Student: The site we're discussing poses a mixed chemical problem. Its helices offer greasy side chains and several tyrosines, while the loops beside them carry prolines and acidic aspartates. A binder has to cover the oily parts without leaving the charges unanswered. The target is 2'-5'-oligoadenylate synthase 1-like isoform X2, from the whale family Monodontidae, possibly just one domain of it.
Target sequence: MRRGKKLPPQYALELLTVYAWEQGSMETGFSTAQGFQTVLELVLKHQHLCIYWEKYYDFENPIIGQYLRRQLAKPRPVILDPADPTGNVAGKDPYSWQLLAQESTV
The binder is an 85-residue minibinder.
Starting binder sequence: GSKKKKKLLEAFDEFAENFPDRGPFSIKRTYKKIRALIESNEDDDEEDTQLIKIKLSSLINVALDESEDIEEPARPLREALEDYV

Computed backbone of the complex, before any changes:
Amino acid sequence: MRRGKKLPPQYALELLTVYAWEQGSMETGFSTAQGFQTVLELVLKHQHLCIYWEKYYDFENPIIGQYLRRQLAKPRPVILDPADPTGNVAGKDPYSWQLLAQESTV
Amino acid sequence: GSKKKKKLLEAFDEFAENFPDRGPFSIKRTYKKIRALIESNEDDDEEDTQLIKIKLSSLINVALDESEDIEEPARPLREALEDYV
Repeated sequence: MRRGKKLPPQYALELLTVYAWEQGSMETGFSTAQGFQTVLELVLKHQHLCIYWEKYYDFENPIIGQYLRRQLAKPRPVILDPADPTGNVAGKDPYSWQLLAQESTV
Repeated sequence: GSKKKKKLLEAFDEFAENFPDRGPFSIKRTYKKIRALIESNEDDDEEDTQLIKIKLSSLINVALDESEDIEEPARPLREALEDYV
């Protein structure tokens, strides 16, 4: 357990893991090891992350869709909670992701 | 006003009683946050009302995907939300 350091929010890491398994399970031969490798790769490219679950959001509603498009255009990383897309779960501290990426390369 | 808020909160609370114990998404925490936002929306602020709609629409869809037995209470909640917004 990492303590006393500014790491990304735990829920953001949980969502990242769900995303990694959803992406990987669409491929034949996906394994648990590949799932963890995918999570590490996503952490390393945090500056490019834009993760959301389209099926849970009402993009077809003009007001909701416009709001969501504004959220998805914000500086990376962006992770929208499927249960609450009105806040960026990745947090507002980009250095927390940089720190986690450094720890993942050791 | 207040009547539509009360109807929405009652329907929301009944819906939330059927949440699964566990799931990959924090729907119970989100329920508490949305409930507080509805309660605090005393002046029917348009911005807060739109946030409530956005949050609640997504929460309903996640809960329906995570539970097979929640579809029946979702109908009154959707109706109450349409009346509220």
How does it meet the target?

Tutor: Mostly through its helices 2 and 3. In the model, binder Phe25 on helix 2 sits among target Leu15, Val18, Trp53, Tyr56 and Pro82. On helix 3, binder Ile54 covers Ile64, Tyr67, Pro85 and Thr86, and binder Lys55 pairs with the acidic Asp84. Bear in mind that the structures are modelled, and that every verdict on binding comes from a computed score of the interface, not from an experiment. Each trial edits the best design so far, which we call the baseline.

Student: Trial 1 makes two edits: Phe25Arg on helix 2 and Lys55Leu on helix 3. Is it correct to say that this variant outperforms the baseline in binding the target?

Tutor: Incorrect; it is predicted to underperform by a wide margin, so the baseline stays. Phe25 loses its place among those five target residues, and the model cannot settle the arginine anywhere. Lys55 had a salt bridge to target Asp84 and a hydrogen bond to Thr86, and Leu55 has no reliable placement either. A likely reason is that charge replaces grease at one position and grease replaces charge at the other. The trial cannot say which edit costs more.

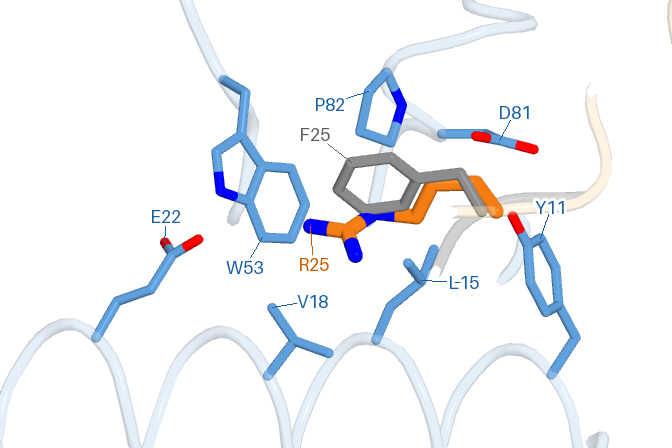
Phe25Arg in close-up, old side chain gray and new one orange, with target residues Tyr11, Leu15, Val18, Glu22, Trp53, Asp81 and Pro82 in blue. Dashes in these pictures mark polar contacts in a single prediction; only those that persist from model to model count as bonds in the text.

Student: Trial 2 pairs Ser26Val on helix 2 with Leu59Ala on helix 3. Real talk, are these edits bad news for binding?

Tutor: Yes, predicted binding suffers, and neither edit is kept. Ser26 rests against target Tyr11, and its backbone hydrogen-bonds to that tyrosine. Val26 holds no steady contact with the target. Leu59 only grazes target Ala83, and Ala59 does the same. Binder Thr30 also loses its contact with Ala83. The lost hold on Tyr11 is the most visible change, so it may be the main cost, but the two edits come together and the blame can't be divided.

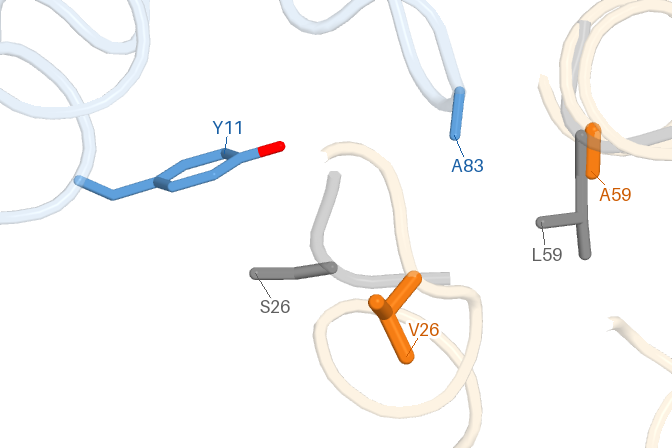
Close-up of Ser26Val and Leu59Ala, with target residues Tyr11 and Ala83.

Student: Trial 3 is a single edit, Ile54Lys, in the middle of helix 3. Is it deleterious to binding of the target?

Tutor: Yes, strongly deleterious by prediction; the baseline is unchanged. Ile54 lies against target Ile64, Tyr67, Pro85 and Thr86, a largely greasy surface. The model finds no dependable position for Lys54. The probable reason is that a charged side chain gains little from oily neighbors that suit isoleucine well.

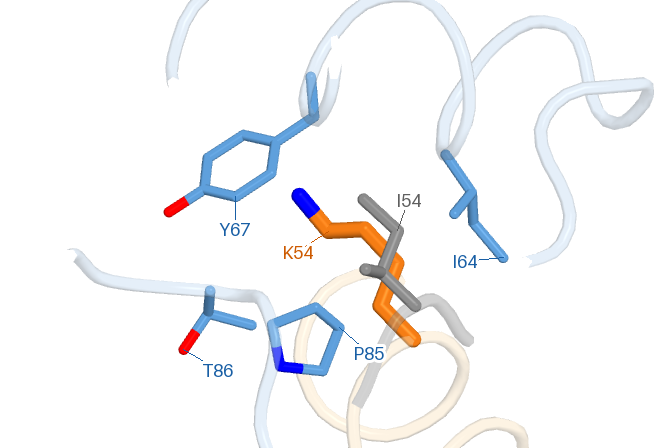
Ile54Lys in close-up, with target residues Ile64, Tyr67, Pro85 and Thr86.

Student: Trial 4 also puts a charge on helix 3, with Leu59Glu. Does this edit leave binding unchanged?

Tutor: No, predicted binding goes down, and Leu59 stays in the baseline. The leucine makes only a faint contact with target Ala83, and the glutamate has no trustworthy placement at all. A negative charge probably suits the edge of this nonpolar contact poorly, though so slight a contact explains only part of the result.

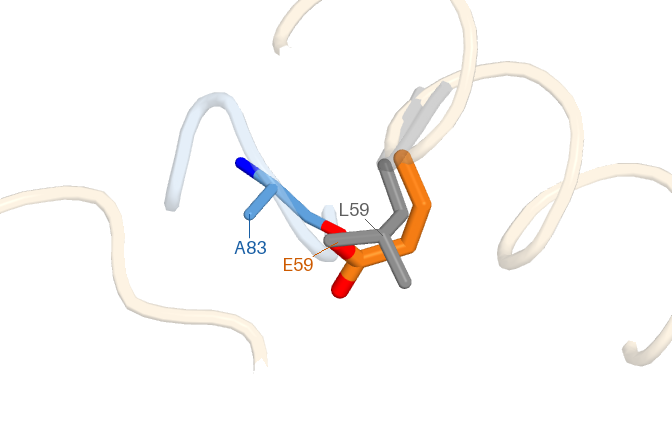
Leu59Glu in close-up, with target residue Ala83.

Student: Trial 5 goes back to helix 2 with Arg29Tyr, which swaps a positive charge for an aromatic ring. Where does this variant land relative to the baseline?

Tutor: Below it, according to the prediction, so Arg29 remains. The arginine just brushes target Tyr11, and the tyrosine keeps no lasting contact with the target. These contacts are too thin to account for the drop. The loss of a positive charge may contribute, but that is a guess.

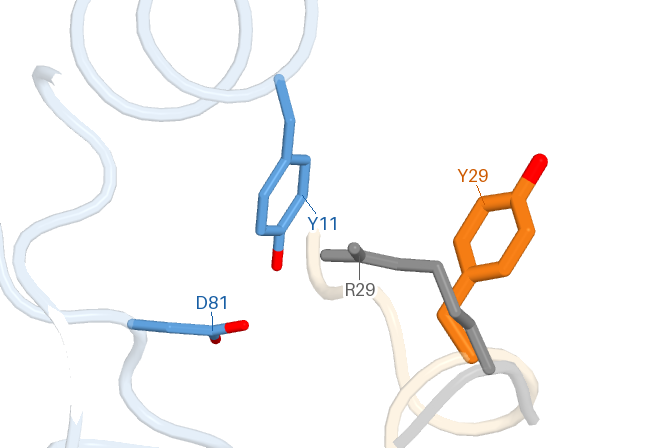
Arg29Tyr in close-up, with target residues Tyr11 and Asp81.

Student: Trial 6 is Ile54Val, a much gentler change at a position we've already met. Please excuse the basic question, but what does it do to affinity for the target?

Tutor: It reduces the predicted affinity, though not as drastically as the lysine did, and the baseline keeps Ile54. Val54 still touches target Ile64, Tyr67 and Thr86 but gives up Pro85. Next to it, binder Lys55 loses its packing against Asp84. Valine is greasy too, but it is smaller than isoleucine, so it probably fills the space less completely.

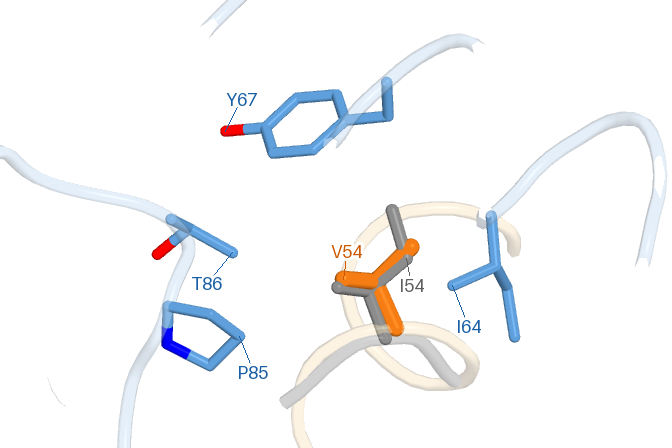
Ile54Val in close-up, with target residues Ile64, Tyr67, Pro85 and Thr86.

Student: Trial 7 puts a small polar residue at the same place, Ile54Ser. Is it correct to say that this variant outperforms the baseline in binding the target?

Tutor: Incorrect; it is expected to underperform badly, and the baseline holds. All four of isoleucine's contacts, with target Ile64, Tyr67, Pro85 and Thr86, lack a confident replacement. Serine is both smaller and more polar, so it likely offers this surface too little grease. That agrees with the lysine and valine results.

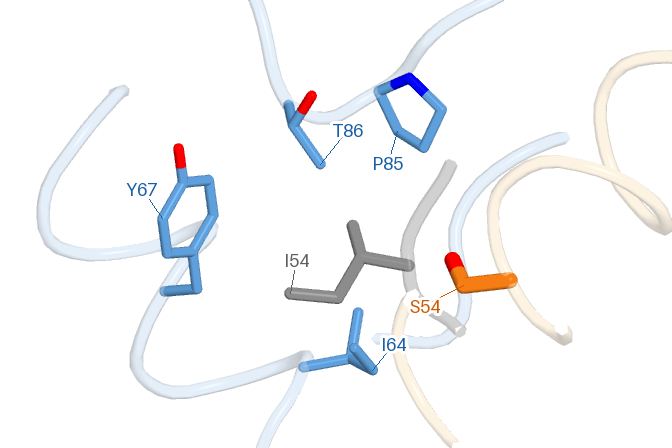
Ile54Ser in close-up, with target residues Ile64, Tyr67, Pro85 and Thr86.

Student: Trial 8 is Ser58Gly, one turn further along helix 3. Real talk, is it bad news for binding?

Tutor: Yes, predicted binding suffers, so Ser58 stays. The serine sits against target Ala83 and Pro85, and the model shows no dependable contact from the glycine. The simplest inference is that glycine has no side chain to fill the space.

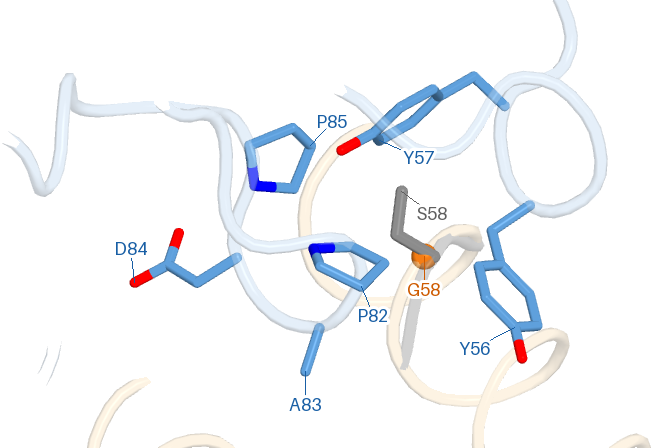
Ser58Gly in close-up, with target residues Tyr56, Tyr57, Pro82, Ala83, Asp84 and Pro85.

Student: Trial 9 combines Ile27Leu on helix 2 with Leu51Gly on helix 3. Are these edits deleterious to binding of the target?

Tutor: Yes, markedly deleterious by prediction, and both are dropped. Leu51 packs against target Tyr67 and Thr86, while Ile27 only skims Ala83. Neither replacement is placed with confidence. Removing the leucine side chain takes away the larger of the two contacts and may well matter more, but the trial doesn't separate the edits.

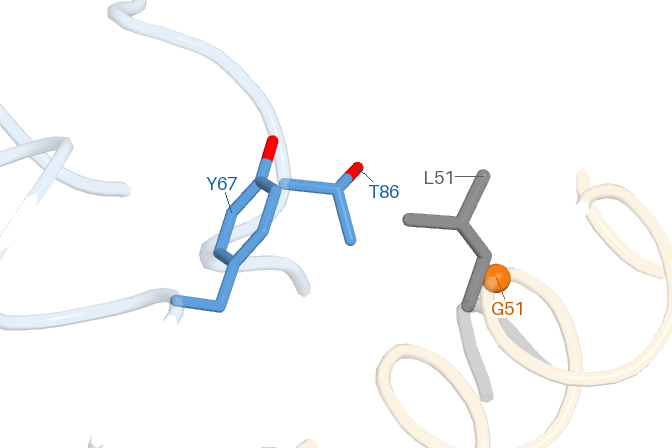
Leu51Gly in close-up, with target residues Tyr67 and Thr86.

Student: Trial 10 makes two edits on helix 3, Lys53Leu and Ser57Asn. Do they leave binding unchanged?

Tutor: No, predicted binding goes up, and both edits enter the baseline. Lys53 lies against target Ile64, and Leu53 covers both Ile63 and Ile64. Ser57 barely meets Tyr56 and Ile64, whereas the Asn57 side chain hydrogen-bonds to the backbone of target Asp58 and also packs on Ile64. Binder Ser58 picks up Tyr57 as well. Grease facing two isoleucines is a sensible match, but the gain belongs to the pair, since neither edit is seen alone.

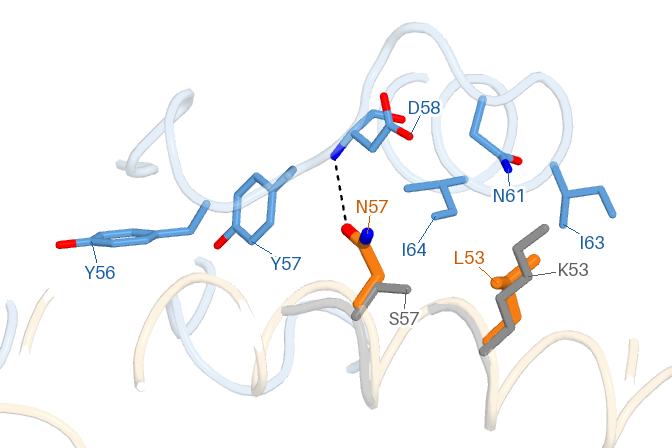
Close-up of Lys53Leu and Ser57Asn, with target residues Tyr56, Tyr57, Asp58, Asn61, Ile63 and Ile64.

Student: Trial 11 is Ser26Tyr on helix 2, a large aromatic in place of a small polar residue. Where does this variant land relative to the baseline?

Tutor: Above it, by prediction, so Tyr26 is carried forward. The serine's contact with target Tyr11 goes, along with the backbone hydrogen bond, and Tyr26 reaches Leu15 and Pro82 instead. Its neighbors shift too. Binder Phe25 gains Tyr11 and Glu14 but gives up Tyr56 and Pro82, and binder Arg29 now packs on Tyr11. The broad aromatic side chain probably repays the lost hydrogen bond by covering more nonpolar surface.

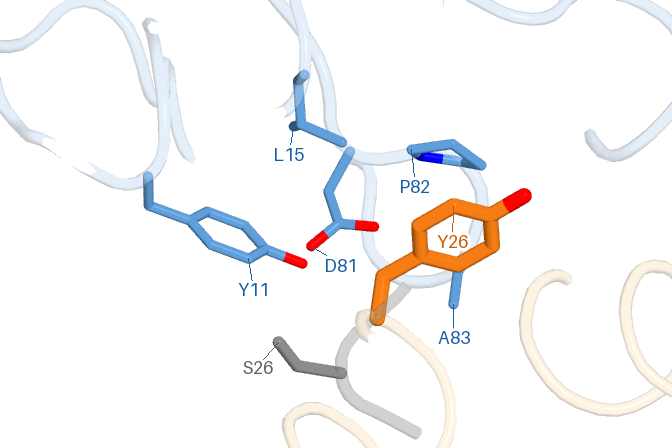
Ser26Tyr in close-up, with target residues Tyr11, Leu15, Asp81, Pro82 and Ala83.

Student: Trial 12 is Val62Ile on helix 3, which adds a single carbon. Please excuse the basic question, but what does it do to affinity for the target?

Tutor: It reduces the predicted affinity sharply, and Val62 stays. Both side chains touch target Tyr56, Pro82 and Ala83, so the direct contacts don't reveal the problem. Elsewhere, binder Tyr26 gains Tyr11, but binder Thr30 loses Asp84 and Asn57 loses its hydrogen bond to the Asp58 backbone. Perhaps the extra bulk disturbs the surrounding fit.

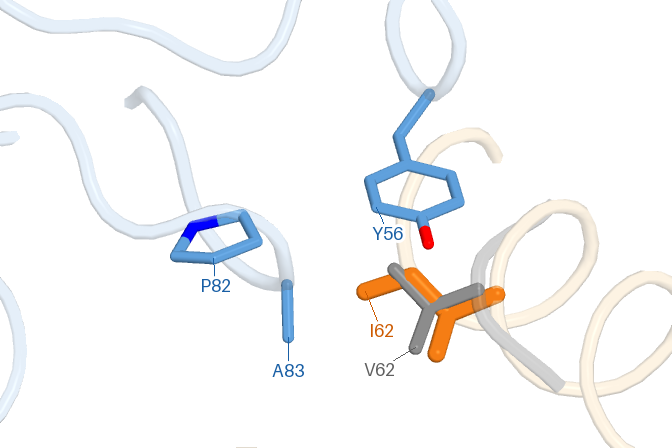
Val62Ile in close-up, with target residues Tyr56, Pro82 and Ala83.

Student: Trial 13 is Gln50Asn, near the start of helix 3. Is it correct to say that this variant outperforms the baseline in binding the target?

Tutor: Incorrect; predicted performance is on par, and the baseline keeps Gln50. Either residue rests on target Ile63. Both are uncharged and polar, differing mainly in length, and that length seems to count for little here.

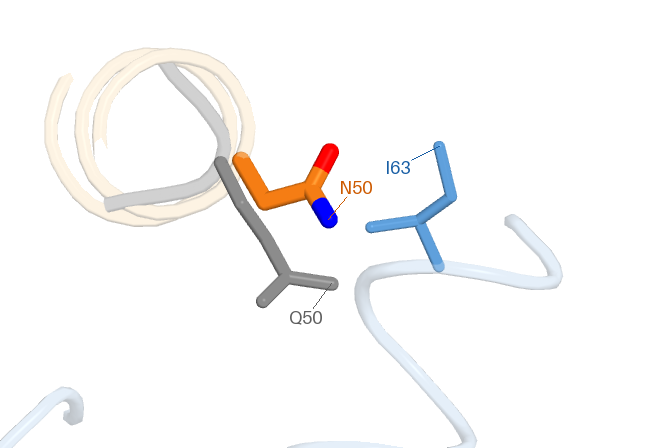
Gln50Asn in close-up, with target residue Ile63.

Student: Trial 14 returns to position 58 with Ser58Glu. Real talk, is it bad news for binding?

Tutor: Yes, predicted binding suffers heavily, so the serine is retained. In the current baseline, Ser58 touches target Tyr57, Ala83 and Pro85, and the model offers no reliable position for Glu58. The longer, negatively charged side chain probably doesn't suit a spot that a small, neutral one fills. Together with the glycine result, this suggests that the side chain here should be small but not absent.

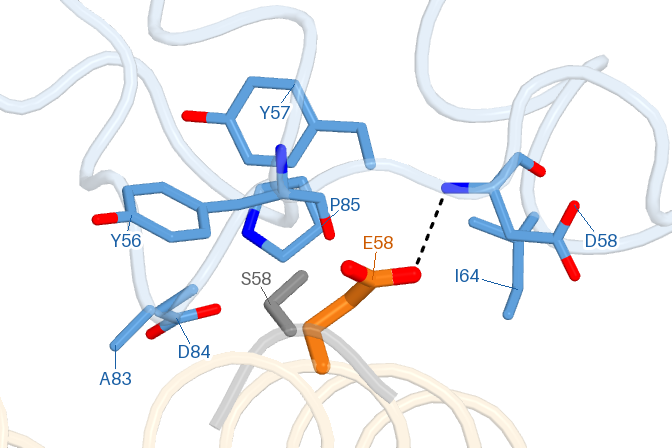
Ser58Glu in close-up, with target residues Tyr56, Tyr57, Asp58, Ile64, Ala83, Asp84 and Pro85.

Student: Trial 15 moves to helix 1, with Phe12Leu. Is it deleterious to binding of the target?

Tutor: No; it is predicted to be advantageous, and Leu12 joins the baseline. Neither the phenylalanine nor the leucine has a steady contact with the target, and no contact changes elsewhere. The interface therefore doesn't explain the gain. An indirect effect within the binder is possible, but nothing here shows one.

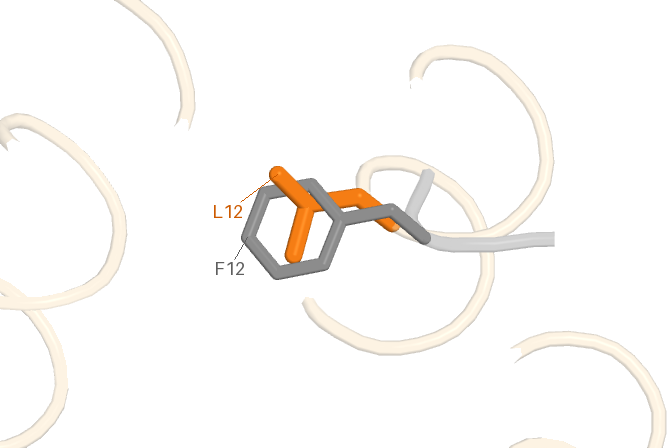
Phe12Leu in close-up, with no target residue near enough to be drawn.

Student: Trial 16 makes two edits on helix 3, Lys55Ala and Val62Leu. Do they leave binding unchanged?

Tutor: No, predicted binding goes down, and by a lot; the baseline is untouched. Ala55 still packs on target Asp84 but loses the lysine's salt bridge to it, as well as both the packing and the hydrogen bond with Thr86. Leu62 keeps valine's contacts with Tyr56, Pro82 and Ala83. On helix 2, Phe25 trades Tyr11 and Glu14 for Pro82, while Tyr26 swaps Leu15 for Tyr11. Losing the positive charge opposite an aspartate is a plausible cost, but the leucine may share the blame.

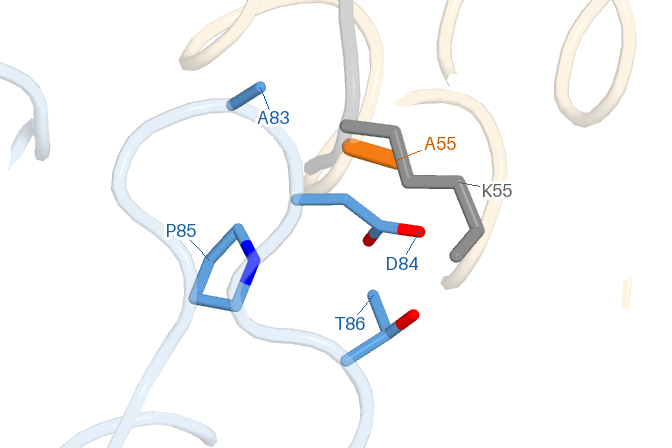
Lys55Ala in close-up, with target residues Ala83, Asp84, Pro85 and Thr86.

Student: Trial 17 joins Thr30Ala on helix 2 with Asp44Gly in a loop. Where does this variant land relative to the baseline?

Tutor: On par with it, by prediction, so neither edit is adopted. Ala30 keeps Thr30's contact with target Ala83 but loses the one with Asp84. Position 44 has no steady target contact before or after. The Asp84 contact from Thr30 seems to be worth little, unless the loop edit hides a small loss.

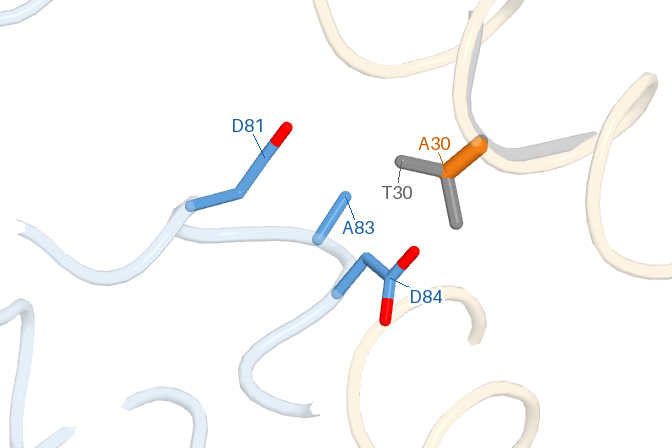
Thr30Ala in close-up, with target residues Asp81, Ala83 and Asp84.

Student: Which design is the overall best, then?

Tutor: The baseline as it stands after trial 15, carrying Lys53Leu, Ser57Asn, Ser26Tyr and Phe12Leu. It is predicted to bind far better than the starting design.
Final binder sequence: GSKKKKKLLEALDEFAENFPDRGPFYIKRTYKKIRALIESNEDDDEEDTQLILIKLNSLINVALDESEDIEEPARPLREALEDYV

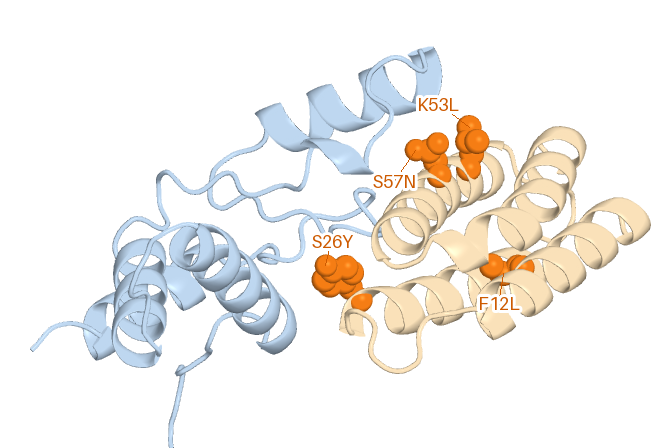
The whole final complex, target pale blue and binder pale orange, with the side chains that differ from the start shown as orange spheres.

Student: So what does this target want from a binder?

Tutor: The predictions favor grease at the center of helix 3. Position 54 wants a full-sized isoleucine against target Ile64, Tyr67, Pro85 and Thr86, since valine, serine and lysine all fall short. Leucine at 51 and 53 looks suitable too, though both were edited only in pairs. Position 62 favors valine: isoleucine alone does badly, and leucine does badly in company. Position 58 wants serine, neither bare glycine nor bulky, charged glutamate.

Helix 2 calls for aromatics. Tyr26 earns its place in a trial of its own, and Phe25 covers Tyr11, Glu14, Leu15 and Val18, though its one replacement came with a second edit.

Charge belongs where the target can answer it. Lys55 faces target Asp84, and both trials that remove it fare badly, each alongside another edit. Arg29 forms a salt bridge with target Asp81 in the final model, and tyrosine is worse there. Asn57 reaches the Asp58 backbone, while Asn61 and Asp65, both untested, make polar contacts with target Tyr56, and Asp65 also pairs with target Lys55.

Positions 50 and 30 look more forgiving, the second with some doubt because its edit was paired. What to avoid is charge on the greasy stretch, missing side chains at 51 and 58, and extra bulk at 62. And Phe12Leu is a reminder that a predicted gain can come from a residue that never steadily touches the target.